Engineer: A histidine sits in a loop of this site, with a helix tryptophan and a stretch of strand also on offer to a binder. The target is a nuclear transport factor 2 family protein from Chloroflexota, and the design is a 63-residue minibinder.

Target: MTEEKQPGMAVVEQLMDAFMALDLEAALGCFTDDAVVYDPHYPVPRMEGKEAIRQGFAWGIGNMEKPGFTVRHLWTDGESGAVEVDTNHVFKGGMTLEFEQVFVFETKDGKLTRLQSYVPYAPGGIGGFMAKATRWSWKLKGKA

Starting binder: MEIKVGHYRFRFKDEEVYEVVSKAYEKVADTGSEEAEFNLVNAVYQGAHENDLETLKELIEAL

Predicted structure:
Amino acid sequence: MTEEKQPGMAVVEQLMDAFMALDLEAALGCFTDDAVVYDPHYPVPRMEGKEAIRQGFAWGIGNMEKPGFTVRHLWTDGESGAVEVDTNHVFKGGMTLEFEQVFVFETKDGKLTRLQSYVPYAPGGIGGFMAKATRWSWKLKGKA
Amino acid sequence: MEIKVGHYRFRFKDEEVYEVVSKAYEKVADTGSEEAEFNLVNAVYQGAHENDLETLKELIEAL
Repeated sequence: MTEEKQPGMAVVEQLMDAFMALDLEAALGCFTDDAVVYDPHYPVPRMEGKEAIRQGFAWGIGNMEKPGFTVRHLWTDGESGAVEVDTNHVFKGGMTLEFEQVFVFETKDGKLTRLQSYVPYAPGGIGGFMAKATRWSWKLKGKA
Repeated sequence: MEIKVGHYRFRFKDEEVYEVVSKAYEKVADTGSEEAEFNLVNAVYQGAHENDLETLKELIEAL
């Protein structure tokens, strides 16, 4: 029983349930028409509007056998928040993928207006180069 | 058959797919670049969605 909880919590749970059920229309029903989804794993990472989200989500579940999300923590003020998720996807080809991510979400009138995935990775370019150089220096000095 | 790329854990049923990804990961790991690791993750993830070994090879070669 999803208790009568804050709207943001309810719709995020509804979205994950829809994804795990491979139900594209139920997943799309969680969003406003002008919602924005960002996920760096998608071919078009920034999906603006329900049509772009439909295309991305159709791709995202299209060859999955069993999408898996397990909530570790959810923090919300009722309309916005973040959810920490253990992701475990099984693909129809037999491959499985496990990783952790955080989704930041915003809602209006009980529907998602924003869903933003965050995963760690080091920046490229000069910033990434400088960080890598420092890491090597620390290894030589026994700090890392 | 399993490969851990950063904080991503892939398990493979198909040995040919595993060998393609494993060889690509060896090259990426030598660079020490987390951005390169993430790009490989996305290539493998996208290849899984296509469920086609040749498509996976093309995605990896485009990296």

How do they meet?

Analyst: All the structures and binding effects we discuss are computed predictions, with no measurement behind them. The binder's second strand pairs with the backbone of target T96 and E98. Its second helix lies against that histidine, H41, and target W59, F91, M95 and Y121. Each mutant is compared with the incumbent, the best binder so far.

Engineer: Binder F38, in the second helix, rests against target P40, H41, V119 and Y121, while loop residue S33 has no lasting contact. Should I expect S33N+F38W to boost binding?

Analyst: Yes, a boost is predicted, and this becomes the incumbent. W38 keeps target P40, V119 and Y121 and trades H41 for P123, while N33 stays clear. Binder N42 loses its hydrogen bond to the target's P40 backbone. The broader ring plausibly suits this proline-rich surface, though the two substitutions share the credit.

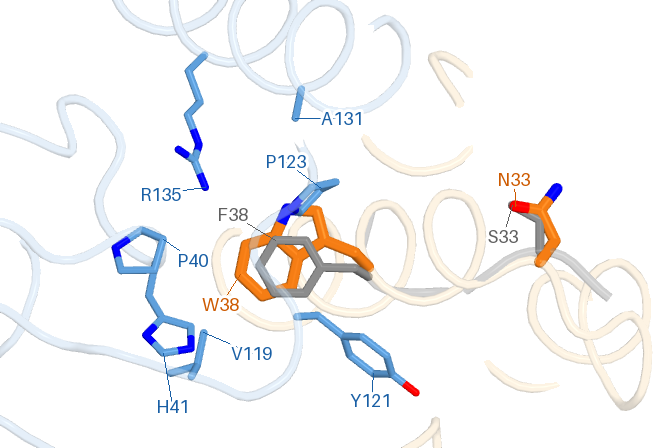
S33N+F38W near target P40, H41, V119, Y121 and P123, with old side chains gray, new ones orange and target residues blue. In every panel, a dashed line is a polar contact in that particular model; some don't hold up in repeat predictions, and the text doesn't count them.

Engineer: E35, in the same helix, grazes target G124, I126 and G127, and T55 in the third helix is off the interface. Would ordering E35Y+T55Q give me a better binder than I have now?

Analyst: No, a worse one is predicted. Y35 only brushes target P123, and Q55 finds no partner. Some contacts appear elsewhere, but binder Y8 and E37 lose target Y121, and W38 loses target P40. The bulky tyrosine may unsettle the fit against these loops.

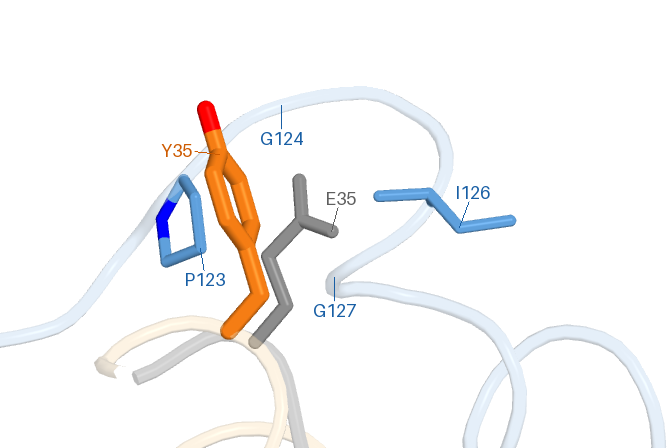
E35Y beside target P123, G124, I126 and G127.

Engineer: Q46, in the second helix, leans on target W59, while E58 in the third has no regular partner. If we introduced Q46P+E58D, should we expect the binder to improve?

Analyst: No, expect a decline. P46 hardly reaches target W59, D58 stays unengaged, and binder W38 loses target P123. Proline lacks the amide hydrogen that helical bonding needs, so it probably distorts the helix.

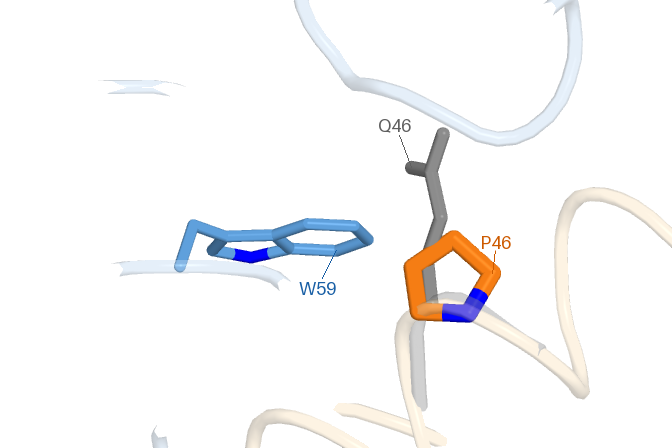
Q46P beside target W59.

Engineer: On the pairing strand, Y8 hydrogen-bonds to target H41 and nestles among H41, L97, F99 and Y121. V17, in the first helix, skims target M95. Is Y8R+V17A likely to boost binding?

Analyst: No, expect a steep decline. R8 retains the hydrogen bond and target L97 and F99, but no longer lies snugly against H41 or Y121. A17 falls out of reach. Arginine probably fills this hydrophobic patch less well than a ring, and the smaller alanine may also loosen the binder's fold.

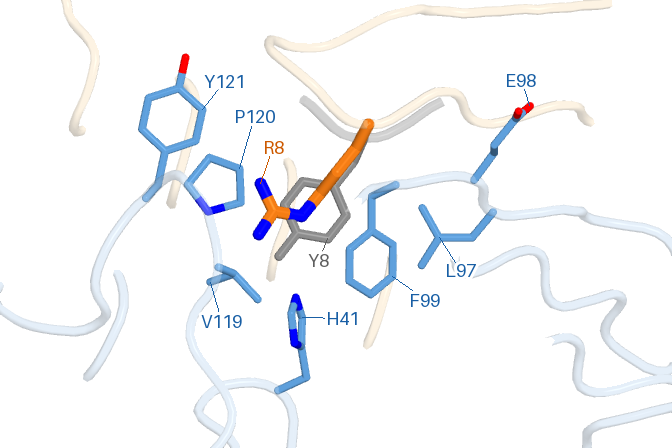
Y8R among target H41, L97, F99 and Y121.

Engineer: F10, on that strand, covers target M95 and L97, and E35 still grazes target G124, I126 and G127. Would F10K+E35Q give me a better binder?

Analyst: No, a far worse one is predicted. The mutant cannot be placed reliably on the target, so its contacts are unknown. One reasonable guess is that a charged lysine is costly to bury against methionine and leucine.

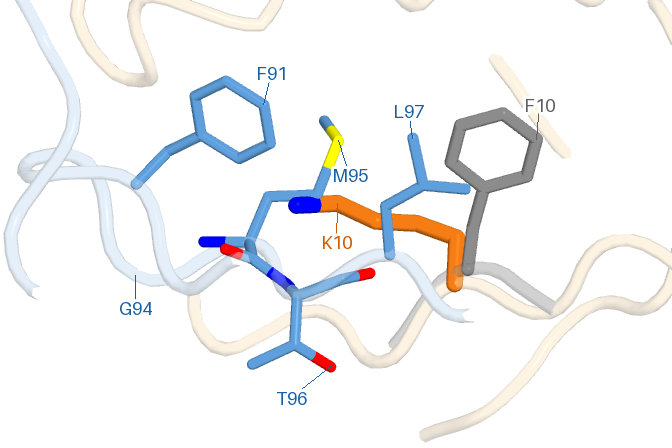
F10K laid onto the incumbent's pose, near target F91, M95 and L97.

Engineer: Besides E35 with its glancing contacts, there is binder L59 in the third helix, just reaching target T134. With E35G+L59P, should we expect improvement?

Analyst: No, expect weaker binding. G35 only brushes target G124, and P59 has no lasting contact. Binder E34, W38 and H49 lose their respective links to target Y121, P123 and N63. Glycine and proline both tend to destabilize helices, which could explain losses so widely spread.

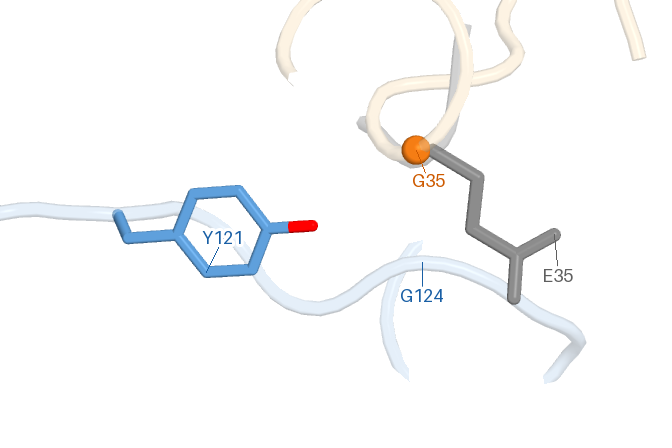
E35G near target Y121 and G124.

Engineer: In the second helix, Y45 sits against target H41, F91, L97 and F99, while E50 lightly meets target W59, N63 and K143. Should I expect Y45L+E50A to boost binding?

Analyst: Yes, a gain is predicted, and both substitutions carry forward. L45 keeps target H41 and F91, A50 just reaches target N63, and binder E34 loses target Y121. That thinner set of contacts doesn't explain the gain. Leucine and alanine both favor helices, which may help.

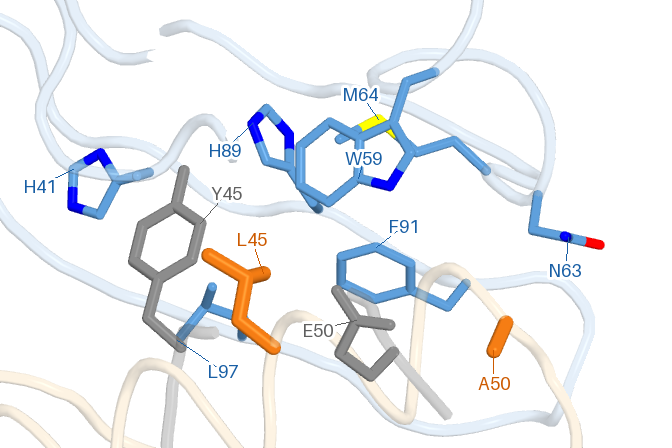
Y45L+E50A with target H41, W59, N63, F91 and L97.

Engineer: R11 pairs its backbone with target T96, and N42 in the second helix only skirts target P40 and H41. Would ordering R11G+N42M get me a better binder?

Analyst: Yes, a better one is predicted, making it the new incumbent. G11 keeps the pairing and adds a hydrogen bond from its backbone to target T96. M42 settles against target H41, although binder F10 loses target M95. Glycine may let the strand fit more closely, and methionine offers a flexible, nonpolar surface to the histidine ring. Either could be responsible.

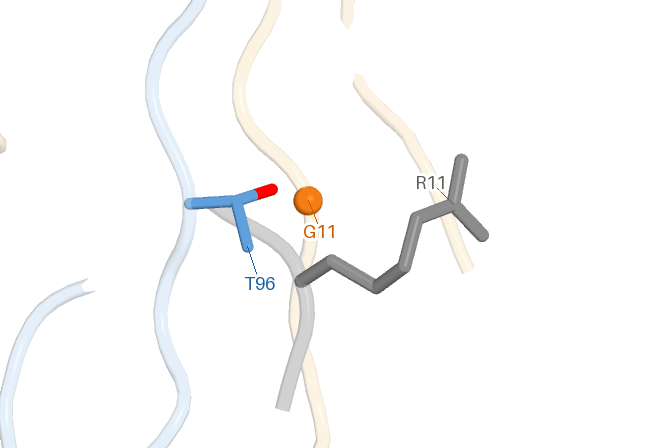
R11G opposite target T96.

Engineer: Early in the second helix, E34 rests on target Y121, and E37 has no consistent partner. If we introduced E34P+E37N, should the binder improve?

Analyst: No, a decline is expected. P34 makes only glancing contact with target Y121 and P123, and N37 adds nothing. Proline may lack the reach to lie along the tyrosine ring.

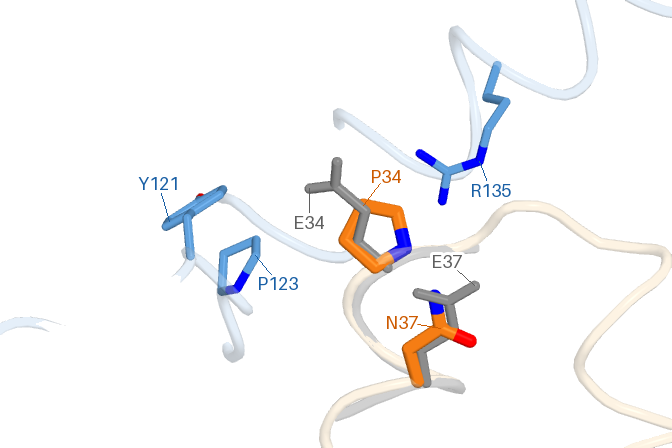
E34P+E37N near target Y121, P123 and R135.

Engineer: G11 bonds to target T96, and W38 now spans target P40, Y121, A122 and P123. Should I expect a boost from restoring the original residues with G11R+W38F?

Analyst: No, expect a drop. The binder shifts on the target, R11 keeps only the backbone pairing, and F38 merely skims target P40 and Y121. Binder F10 and L45 regain target M95 and F91, apparently without compensating. This suggests that the glycine, the tryptophan or both are useful.

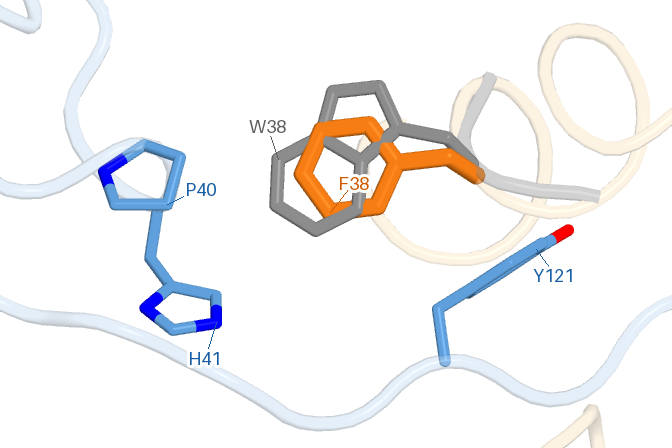
W38F beside target P40, H41 and Y121.

Engineer: A43, in the second helix, touches target M130, and G11 has its bonds to target T96. Would G11A+A43I give me a better binder than the incumbent?

Analyst: No, the prediction is much worse. A11 loses the extra hydrogen bond, and I43 loses target M130. Binder R9 and V44 also stop resting against target E98 and M95. Both positions may need a small residue, and branched isoleucine suits a helix less well than alanine.

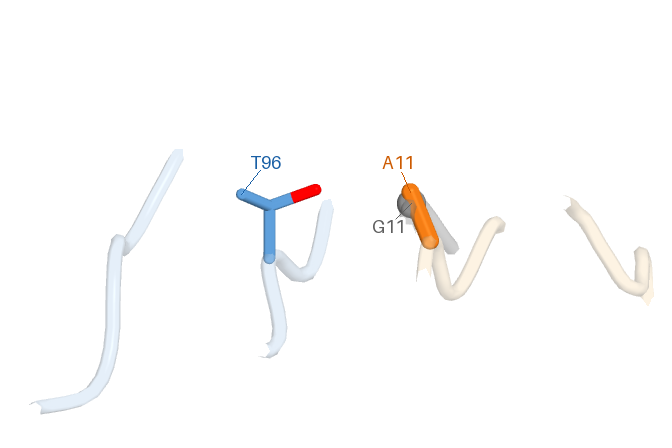
G11A opposite target T96.

Engineer: F12, on the pairing strand, lies against target M95, and E34 against target Y121. If we made F12Y+E34Y, should we expect improvement?

Analyst: No, expect a decline. Both tyrosines keep their predecessors' partners. Target M95 gains binder F10 but loses binder V44, and binder E37 forms a hydrogen bond to target Y121. These contacts offer no clear explanation.

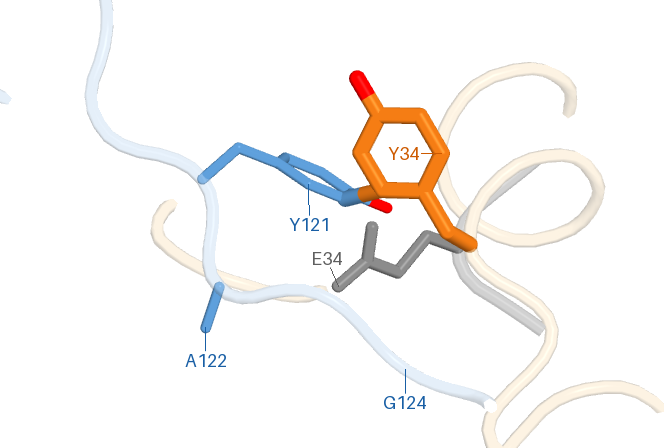
E34Y near target Y121, A122 and G124.

Engineer: M42 leans on target H41, with G11 still bonded to target T96. Is G11A+M42F likely to strengthen binding?

Analyst: No, weaker binding is predicted. F42 holds target H41 and reaches A131, and binder Q46 regains target W59. But A11 again lacks the extra hydrogen bond, and binder R9 again loses its close fit with target E98. Both G11A mutants share those losses, hinting that even a methyl group disturbs the strand.

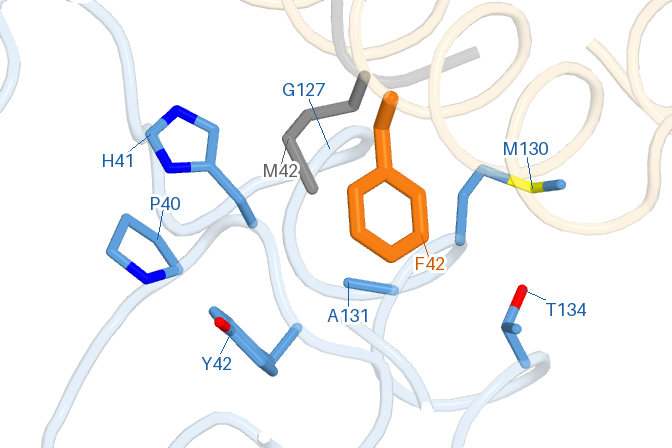
M42F among target P40, H41, M130 and A131.

Engineer: W38 covers target P40, Y121, A122 and P123, while A62 in the third helix is off the interface. Would ordering W38Y+A62F give me a better binder?

Analyst: No, expect a worse one. Y38 lies against target Y121 and hydrogen-bonds to it through the binder's backbone, but gives up the prolines and alanine. F62 finds no partner. As with phenylalanine, a single ring at position 38 seems to cover this surface less well.

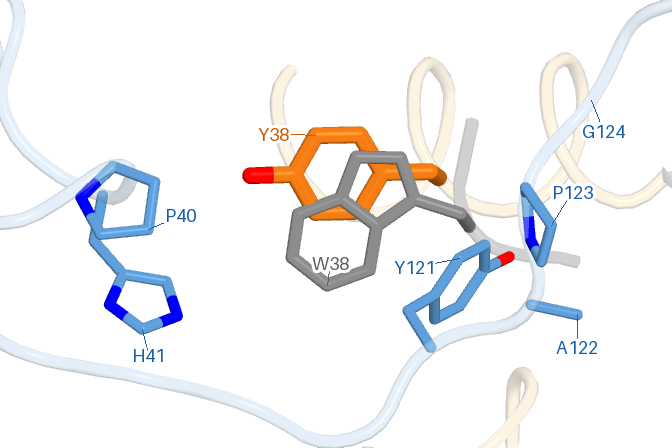
W38Y with target P40, Y121, A122 and P123.

Engineer: Y8 contacts target H41, L97 and F99, hydrogen-bonding to the histidine, and E35 now brushes target G125. If we introduced Y8I+E35R, should the binder improve?

Analyst: No, a decline is predicted. I8 keeps those neighbors but cannot make the hydrogen bond, and R35 stays unengaged. Binder H7 leaves target P120 for H41 and F99, forming its own hydrogen bond to H41, while binder R9 loosens against target E98. Together with the arginine mutant, this suggests position 8 benefits from having both a ring and a polar tip.

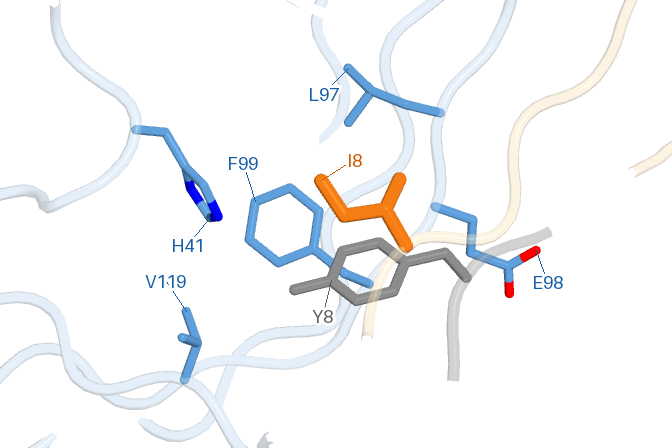
Y8I among target H41, L97, E98 and F99.

Engineer: Q46 now rests on target M130. H49, late in the second helix, hydrogen-bonds to the backbone of target W59 and fits against W59, G60 and F91. Should I expect Q46P+H49R to boost binding?

Analyst: No, expect a large decline. P46 loses its contact. R49 reaches target W59, N63 and F91 but lacks the hydrogen bond, and binder V44 and A48 lose target M95 and F91 respectively. Proline probably disrupts the helix again, and losing the histidine may add to the damage.

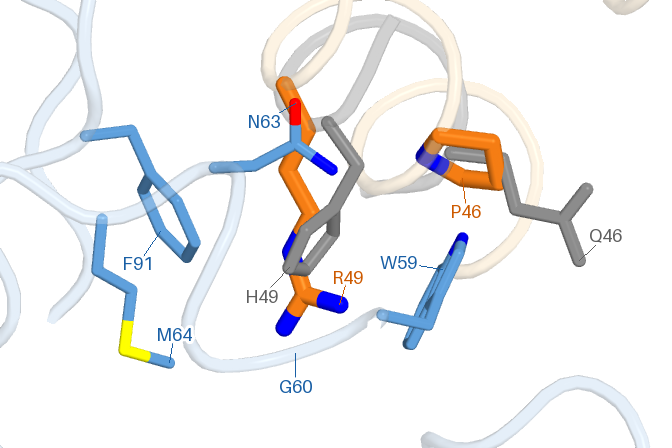
Q46P+H49R near target W59, G60, N63 and F91.

Engineer: Next door, A48 touches target F91 and M95, and its backbone hydrogen-bonds to target N63. E34 still lies on target Y121. Would E34Q+A48V give me a better binder?

Analyst: No, a worse one is predicted. V48 keeps the same contacts, while Q34 moves to target A122. The contacts say little about why, though valine's weaker preference for helices could contribute.

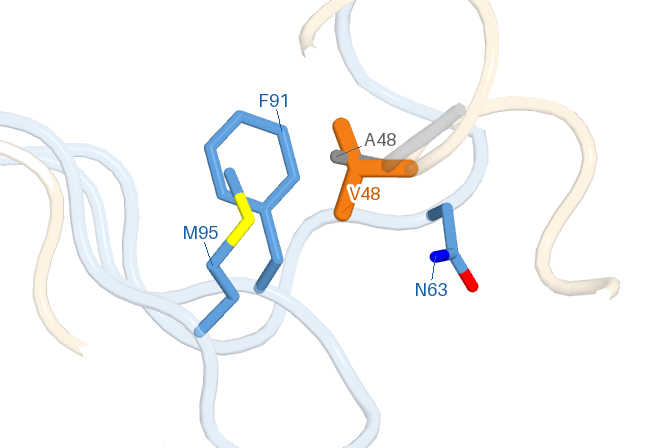
A48V beside target N63, F91 and M95.

Engineer: Which design comes out best overall?

Analyst: The incumbent carrying R11G+S33N+F38W+N42M+Y45L+E50A. It is predicted to be far better than the start, and its interface is modelled with confidence.

Final binder: MEIKVGHYRFGFKDEEVYEVVSKAYEKVADTGNEEAEWNLVMAVLQGAHANDLETLKELIEAL

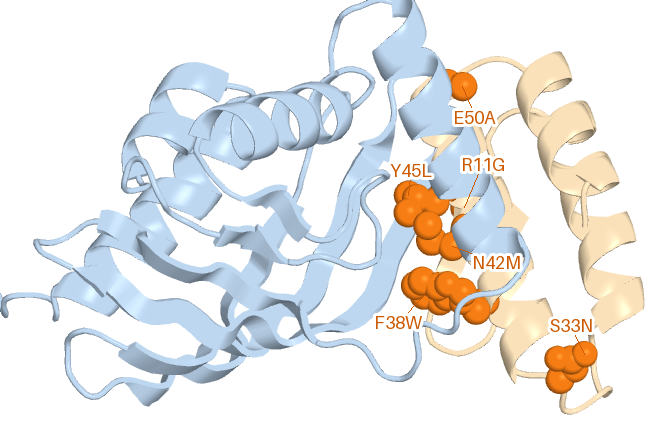
The whole final complex, with the target pale blue, the binder pale orange and side chains that differ from the start as orange spheres.

Engineer: So what does this target want from a binder?

Analyst: The substitutions come in pairs, so individual preferences are inferences. The predictions favor a strand paired with target T96 and E98, carrying tyrosine at 8 for target H41, L97 and F99, phenylalanines at 10 and 12 for target L97 and M95, and glycine at 11.

Along the binder's second helix, they favor a broad tryptophan at 38 across target P40 and Y121 to P123, with nonpolar methionine at 42 and leucine at 45 against target H41. Small alanines suit 43 and 48, and histidine at 49 supplies the hydrogen bond to the backbone of target W59.

They disfavor prolines in the helices, positive charges in place of the rings at 8 and 10, smaller rings at 38, and added bulk at 11, 43 or 48.